# An antibody interface with FAD assembly factor SdhE

The target is FAD assembly factor SdhE, modelled as this sequence: MTDISLLRRKLMYRSWHRGCKETDILLGYFALKHLDKFSLNELIEYERIVDLDDYELYYYMTRKVDFPSNVSSKIMNLIIYFIEANPLCV

The starting binder is an antibody Fv: VH: EVQLVESGGGLVQPGGSLRLSCAASGFTFSEFRMHWVRQAPGKGLEWVAYILPFLDLTSYADSVKGRFTISADTSKNTAYLQMNSLRAEDTAVYYCARDLVYRGSGGNLIITRQFGYWGQGTLVTVSS VL: DIQMTQSPSSLSASVGDRVTITCRASQSVYNSVAWYQQKPGKAPKLLIYSADNLQSGVPSRFSGSRSGTDFTLTISSLQPEDFATYYCQQSFGTPLTFGQGTKVEIK

The predicted pose of the binder on its target:
């Protein structure tokens, strides 16, 4: 109840409120649909993604630039798959 | 080593049903899109459907919507294609395939949307 | 739907020839195009991904290129083992779609 639930709530808020409208929309819908499925380790990896610079993150999420090794391959690739399946989010 | 093995093909009458299986190994099954691609005898390739098990994301070709259902069982590392209301034009070899992964410049794993891994196929024949 | 128009439908060539197969997308698909080789009775094999990247283990005589919505697979010096059918495929949008195929026969 404690660490996982608090982290999940924090990341739900932060997904919508990163300060860039395009990434807020993309991450907000991703979090709304899927964040409840994440384990603690997956939430920690997601938090590092939410902490990225807005332009960097947008370019990774839309495949303009390959994401670097310090970004979770699992979580970033899941986000990219989500965007492809939900064109209204782009 | 990535391996994909299809099974469940056979002869079926029009209007009948058949379920195909794609057993996967050598990768974390839930994290990759698994596709079904078919090829009618003497014809080209046609994408049928995909599933991304982790997010339960699916997509279907218009020719099979409402008749085919793709699913996955992550405990068995297996994707399924349930085919109902089969027609003669569904006669084909059915392949399962997985997206390609390549190593990025920083050593990270990047999934392309192109089919790097294929099974050997299973034949479905719909005939009276 | 995004259509991939592939040409020619078939060709015959001699060992050592340069072979070019083209594919046109009905709209922009950026670099999201792959090329596959398929031999009779076998599954397709990925040759080129993201328009111009050679897949690991594929001989360097294969190459891909893009000009706008036109995509090209080139075999610089045809070998006997290159007898096969070749397909382009776009992965920019669903439904994922393939070209009609090009059958390459060796004289």
């Amino acid at each position: 109840m404690t660490d996982i639930s608090l982290l999940r709530r924090k990341l739900m808020y932060r997904s919508w409120h990163r300060g860039c409208k395009e990434t807020d929309i993309l991450l907000g819908y991703f979090a709304l649909k899927h964040l409840d499925k994440f384990s603690l380790n997956e939430l920690i990896e997601y938090e590092r993604i939410v902490d990225l610079d807005d332009y960097e993150l947008y370019y990774y999420m839309t495949r303009k630039v390959d994401f670097p090794s310090n970004v979770s391959s699992k979580i970033m690739n899941l986000i990219i798959y989500f965007i492809e399946a939900n064109p209204l989010c782009v | 080593e990535v391996q994909l093995v299809e099974s469940g093909g056979g002869l079926v009458q029009p209007g009948g049903s058949l379920r195909l299986s794609c057993a996967a190994s050598g990768f974390t099954f839930s994290e990759f899109r698994m596709h079904w691609v078919r090829q009618a005898p003497g014809k080209g390739l046609e994408w049928v459907a995909y599933i991304l098990p982790f997010l339960d994301l699916t997509s279907y070709a218009d020719s099979v919507k409402g008749r085919f259902t793709i699913s996955a069982d992550t405990s068995k590392n297996t994707a399924y294609l349930q085919m109902n209301s089969l027609r003669a034009e569904d006669t084909a070899v059915y392949y399962c395939a997985r997206d390609l992964v390549y190593r990025g410049s920083g050593g990270n794993l990047i999934i392309t949307r192109q089919f790097g891994y294929w099974g050997q196929g299973t034949l479905v024949t719909v005939s009276s | 739907d995004i259509q991939m128009t592939q040409s020619p439908s078939s060709l015959s060539a001699s060992v050592g020839d340069r072979v070019t197969i083209t594919c046109r997308a009905s709209q922009s698909v950026y670099n999201s195009v792959a090329w596959y080789q398929q031999k009779p009775g076998k599954a397709p094999k990925l040759l080129i991904y993201s328009a111009d990247n050679l897949q690991s283990g594929v001989p360097s005589r294969f190459s891909g290129s893009r000009s706008g919505t036109d995509f090209t697979l080139t075999i610089s010096s045809l070998q006997p083992e290159d007898f096969a059918t070749y397909y382009c495929q776009q992965s920019f949008g669903t439904p994922l779609t393939f070209g009609q195929g090009t059958k390459v026969e060796i004289k």

Numbering is sequential along each chain. H: and L: mark the binder's heavy and light chains, and unprefixed residues belong to SdhE. All structures and binding effects are computed, not measured.

The site centres on a helical face carrying K74, N77, L78, Y81 and E84. CDR-H2 covers its hydrophobic side, towards F30, H34 and F38, while CDR-H3 follows the target loop from R63 to S69. Each trial modifies the best design so far, called the working design, and is compared with it.

## The helical face and its charged borders

Under H:E31T + H:L57V, predicted binding is far worse, and no reliable complex emerges. H:E31 in CDR-H1 originally forms a salt bridge with K74, and H:L57 in CDR-H2 rests against A85. The shorter, β-branched replacements may sacrifice both charge pairing and reach.

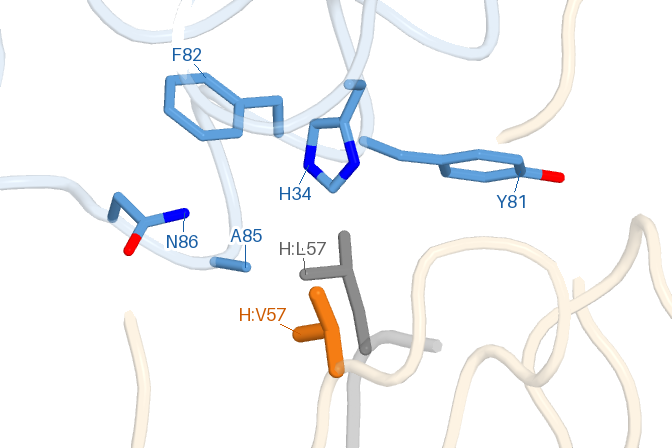
H:L57V near Y81, F82 and A85, with the old side chain gray, the new one orange and target residues blue. Here and below, any dashes link polar atoms that lie close in one sampled model; the description keeps to bonds found in a majority of the models.

The computed outcome of H:F54Y + H:Y102E is no real change in binding, so neither is kept. H:Y54 gains a hydrogen bond to E42 but loses contact with F38, while H:E102 gives up the tyrosine's hydrogen bond to D66. These effects may cancel.

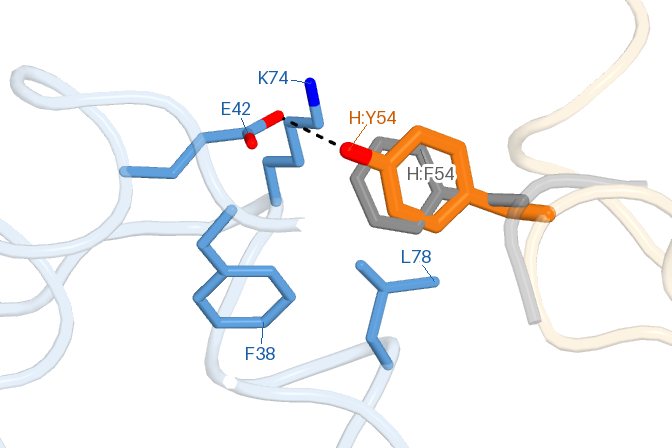
H:F54Y among F38, E42, K74 and L78.

Per the model, H:F54D + H:R113E probably lowers affinity sharply, leaving the binding mode uncertain. The original phenylalanine lies against F38, E42, K74 and L78, and the arginine pairs with E84. Placing carboxylates near E42 and E84 plausibly introduces repulsion at both borders.

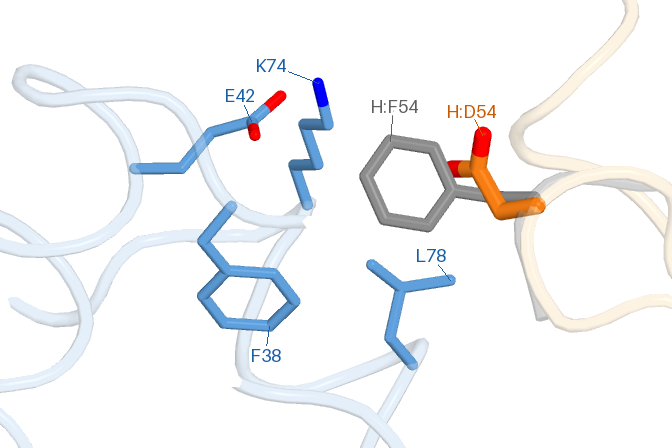
H:F54D overlaid on the earlier pose, beside F38, E42 and L78.

## CDR-H3 and the neighbouring hydrophobic patch

Under H:N108G + H:R113Y, modelled binding is better, and both enter the working design. Glycine gives up asparagine's packing along F67, P68 and S69 but bonds to F67 backbone to backbone, while H:S105 gains hydrogen bonds to D66. Its flexibility may help the loops fit together. H:Y113 still touches E84, without the salt bridge or the like charge near R63.

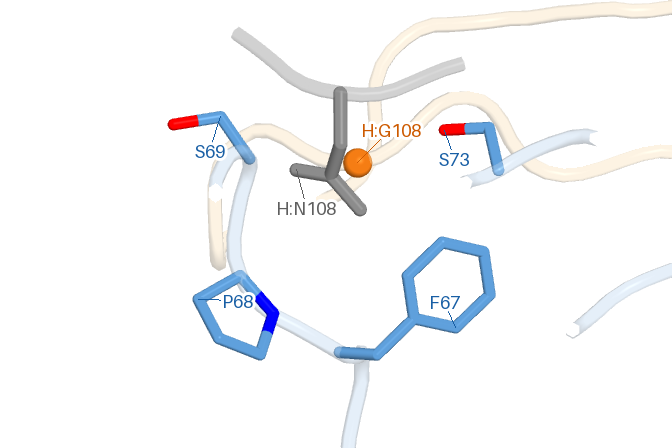
H:N108G alongside F67, P68 and S69.

The predicted outcome of H:F32W + H:F54Y + H:L55Q is a large loss of binding, with no dependable pose. H:L55 ordinarily covers F30, H34 and L78, next to H:F54, whereas H:F32 only grazes Y81. A polar amide may suit that largely hydrophobic patch poorly, although tryptophan's bulk could also disturb CDR-H1.

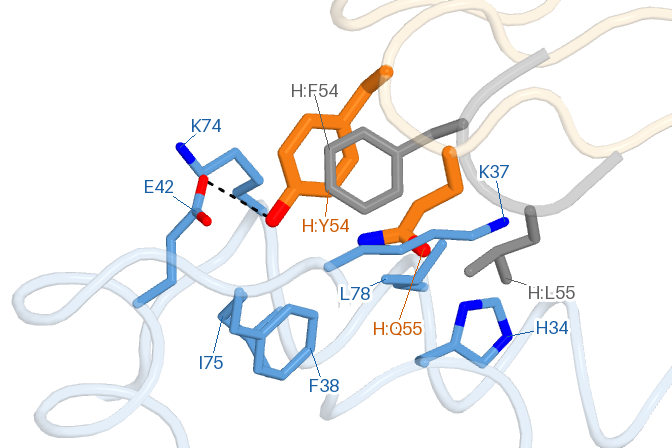
H:F54Y + H:L55Q near H34, F38, E42 and L78.

According to the model, H:E31R + H:G107V + H:I111F probably weakens affinity greatly. Without a trustworthy complex, only the old contacts offer clues. Arginine replaces the acidic partner of K74, valine restricts a flexible position beside the target loop, and phenylalanine may crowd the space against N77 and Y81.

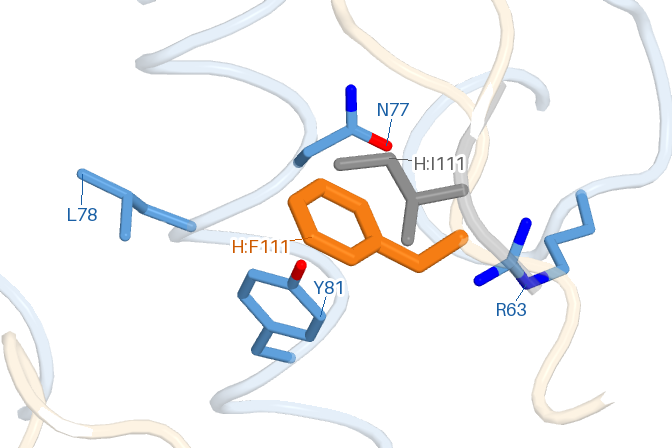
H:I111F superimposed on the earlier pose, near R63, N77 and Y81.

Under H:F54Y + H:Y113R + L:S32Y, binding is predicted to improve, and all three are carried forward. H:Y54 hydrogen-bonds to E42 while still touching K74 and L78, and the restored H:R113 recovers its salt bridge with E84. In CDR-L1, where serine makes no stable contact, L:Y32 lies against R63 and bonds to its backbone, though H:I111 loses its own bond to R63. Any of the three could contribute.

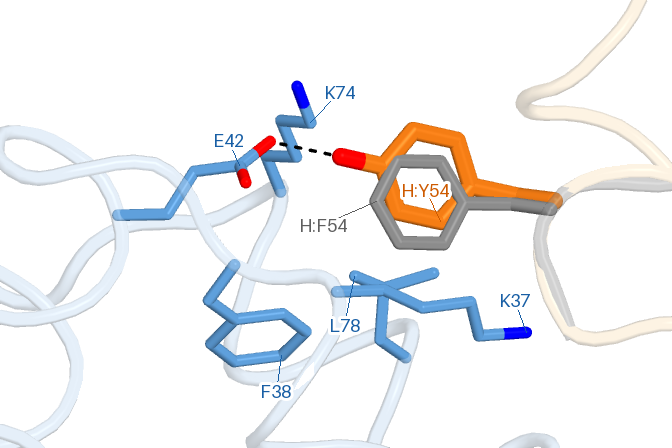
H:F54Y surrounded by F38, E42, K74 and L78.

## Along the target loop

The modelled outcome of H:G104T + H:G108N is a large loss of binding. H:T104 finds no lasting partner, while asparagine bonds to S73 and the backbone of F67 and P68. However, H:S105 loses its hydrogen bonds to D66, and H:R113 approaches the like-charged R63. The added contacts may come at the expense of the loop's overall fit.

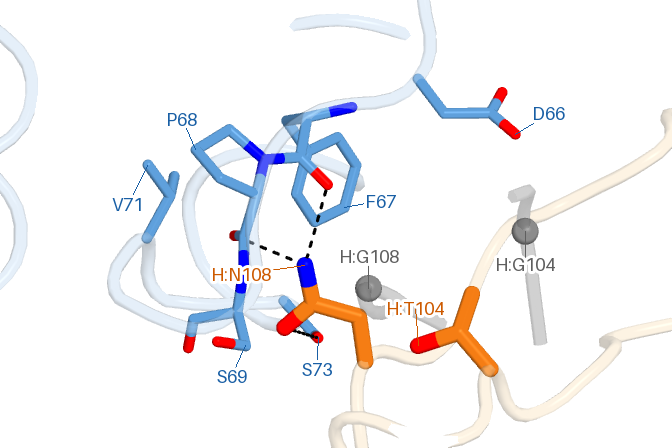
H:G104T + H:G108N along D66, F67, P68 and S73.

Per the model, H:G107N + H:I111Y probably reduces affinity severely, and the binder cannot be placed reliably. Again a glycine beside the target loop acquires a side chain while an aromatic ring replaces the isoleucine against N77 and Y81. Crowding at either position is plausible.

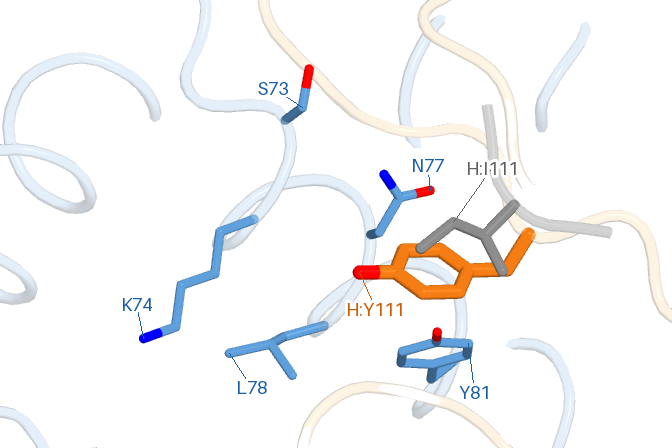
H:I111Y laid onto the earlier pose, beside N77, L78 and Y81.

Under H:L52Q + H:G106R, computed binding is better, and the pair joins the working design. H:R106 keeps glycine's backbone bond to S69, and its long side chain adds packing against P68 and a hydrogen bond to Y60. H:Q52 touches Y81 as leucine does. Elsewhere, CDR-H2 regains F30 and F38, while the H:E31 salt bridge disappears. Arginine's reach offers an explanation, but its effect is not isolated.

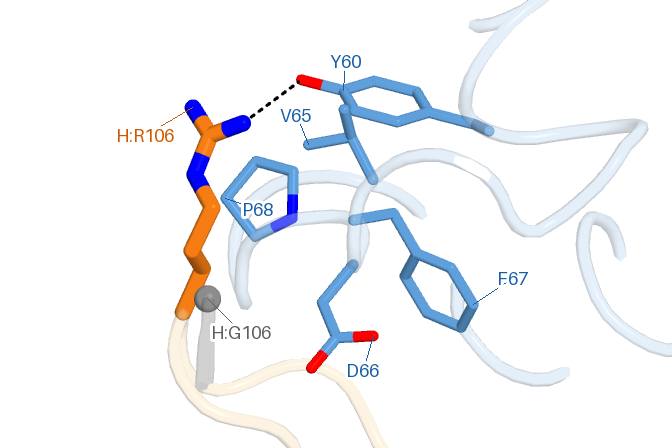
H:G106R near Y60, D66 and P68.

## Packing around F67, N77 and Y81

The expected outcome of H:Y54S + H:I110K is a steep loss of binding, without a well-defined complex. Serine is probably too short to replace tyrosine against F38, L78 and E42, and lysine brings a charge to the hydrophobic contact with F67.

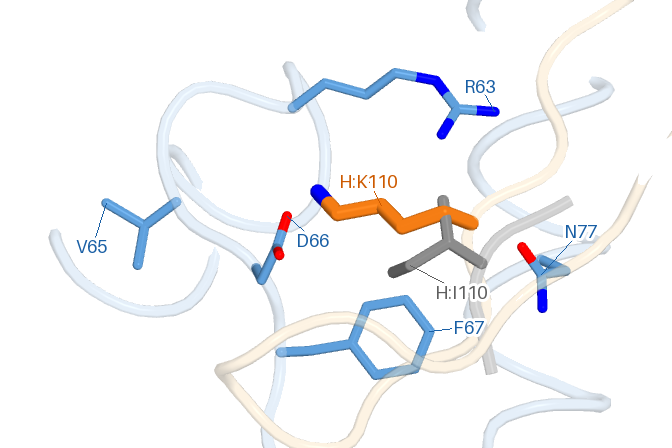
H:I110K placed on the earlier pose, near R63, D66 and F67.

Per the model, H:L57N + H:I111V probably lowers affinity greatly, leaving no convincing pose. In the working design, H:L57 covers Y81, F82 and A85, and H:I111 meets N77 and Y81. A polar residue and a shorter one would both thin the nonpolar cover around Y81.

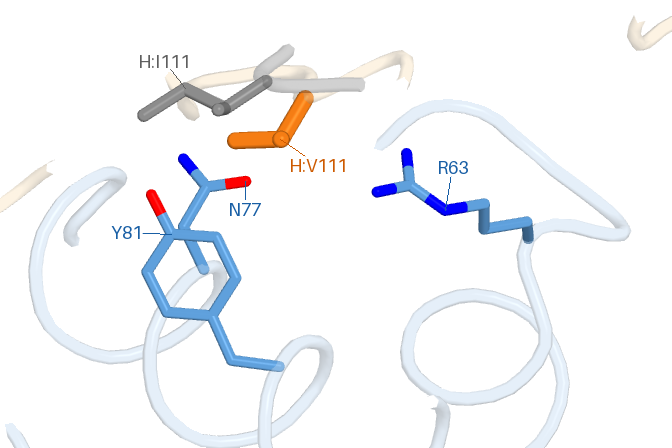
H:I111V overlaid on the earlier pose, with R63, N77 and Y81.

## The CDR-H3 tip and the helical contacts

Under H:G104V + H:R106Y + H:L109T, predicted binding is much worse, and the new contacts are uncertain. The trial removes the arginine that bonds to Y60 and introduces β-branching at two loop positions. That could distort the backbone through which H:L109 bonds to S73 and N77.

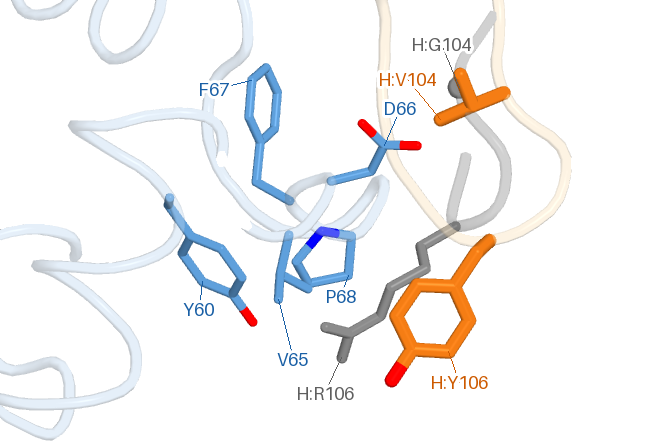
H:G104V + H:R106Y beside Y60, D66 and P68.

The computed outcome of H:R33I + H:D99T + H:R106N is a large loss of binding. H:I33 still touches Y81 but cannot keep the salt bridge to E84. H:N106 exchanges the Y60 hydrogen bond for one to the D66 backbone, and H:T99, like aspartate, only brushes Y81. Losing either arginine's polar contact may matter.

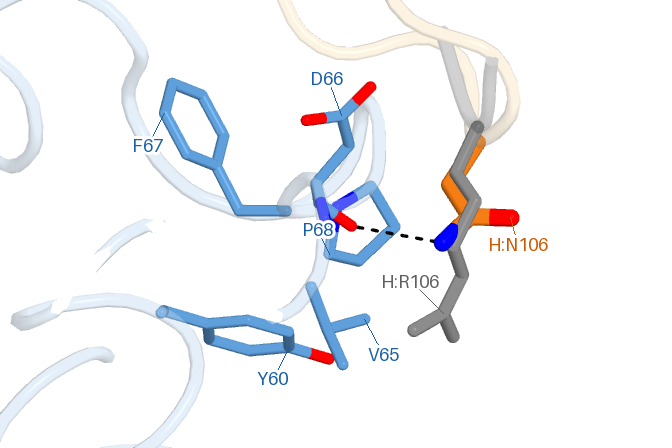
H:R106N among Y60, D66 and P68.

In the model, H:Y54R + H:S105R probably cuts affinity sharply, and no credible arrangement is found. Although H:R54 could in principle pair with E42, it removes the ring against F38 and L78. Likewise, H:R105 may be too large where serine hydrogen-bonds to D66. Complementary charge alone appears insufficient.

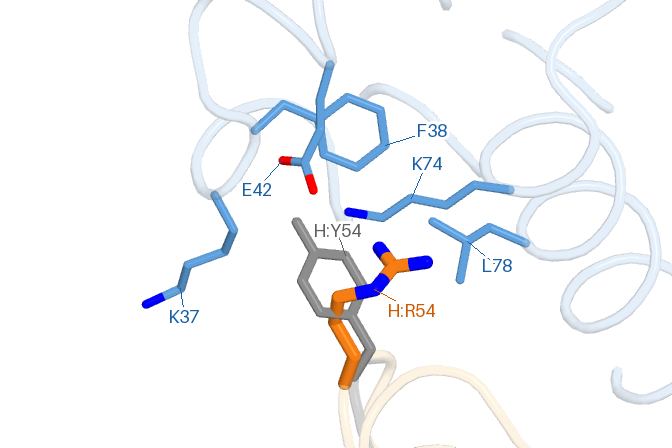
H:Y54R superimposed on the earlier pose, near F38, E42 and L78.

Under H:R33N + H:Y54A + L:Y32N, modelled binding is far worse. H:N33 keeps contact with Y81 but loses the E84 salt bridge, and H:A54 retains only a glancing contact with L78. These losses seem more consequential than the light-chain substitution, where either residue scarcely reaches R63.

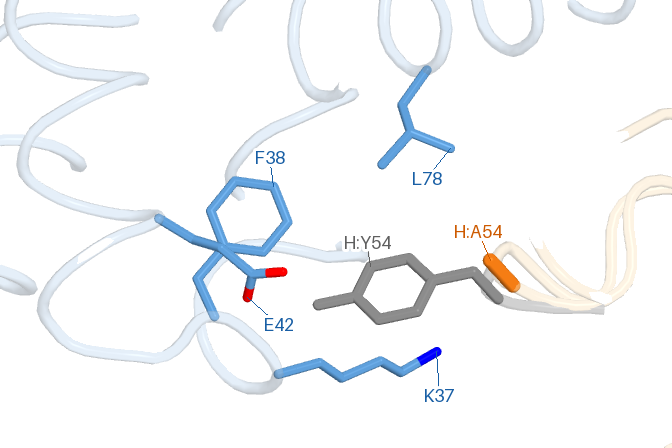
H:Y54A facing F38, E42 and L78.

The predicted outcome of H:Y54F + H:R106G is a loss of binding, though a milder one. Phenylalanine keeps F38 and L78 and adds contacts with K37, but lacks the hydroxyl that bonds to E42. Glycine preserves the S69 backbone bond while giving up Y60 and P68. Either reversion could account for the decline.

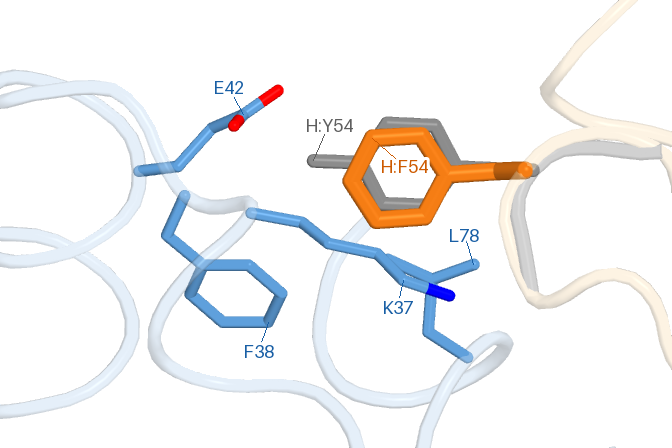
H:Y54F beside K37, F38, E42 and L78.

Per the model, H:R106G + H:G108N probably lowers affinity greatly. H:G106 again forfeits Y60 and P68, and although H:N108 lies against F67 and P68, CDR-H2 loses contact with F30 and F38. Both trials restoring this asparagine fare poorly, suggesting that glycine fits better, although neither isolates it.

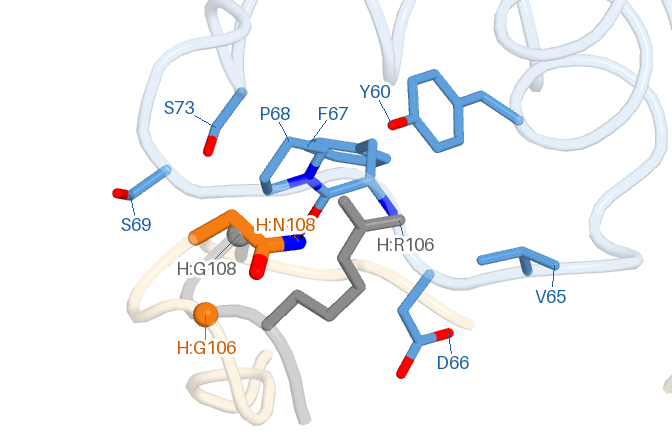
H:R106G + H:G108N along Y60, F67, P68 and S69.

## The whole interface

The best design overall carries H:L52Q + H:F54Y + H:G106R + H:N108G + L:S32Y. Its interface is confidently modelled, and its predicted binding is far better than that of the starting design.

Its sequence is: VH: EVQLVESGGGLVQPGGSLRLSCAASGFTFSEFRMHWVRQAPGKGLEWVAYIQPYLDLTSYADSVKGRFTISADTSKNTAYLQMNSLRAEDTAVYYCARDLVYRGSRGGLIITRQFGYWGQGTLVTVSS VL: DIQMTQSPSSLSASVGDRVTITCRASQSVYNYVAWYQQKPGKAPKLLIYSADNLQSGVPSRFSGSRSGTDFTLTISSLQPEDFATYYCQQSFGTPLTFGQGTKVEIK

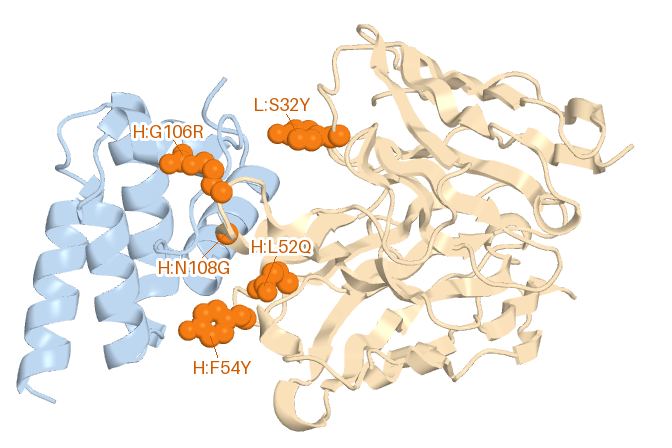
The final complex, with SdhE pale blue, the binder pale orange and side chains that differ from the start as orange spheres.

Because substitutions always come in groups, preferences at single positions remain inferences. On the helical face, the predictions favor aliphatic side chains at H:55, H:57 and H:111 around Y81, with glutamine accommodated at H:52. They favor an aromatic ring at H:54 against F38 and L78, preferably tyrosine to reach E42, and arginine at H:33 to pair with E84. H:R113 also pairs with E84, though tyrosine appears tolerated there.

Along the target loop, they favor a small hydrogen-bonding residue at H:105 for D66, arginine at H:106 for Y60 and P68, glycine at H:108 and a hydrophobic side chain at H:110 against F67, with the backbone bonds of H:109 and H:111 preserved. They disfavor small or charged residues at H:54, polar replacements for H:L55 and H:L57, aromatic bulk at H:111, and added side chains at the glycines H:104, H:107 and H:108.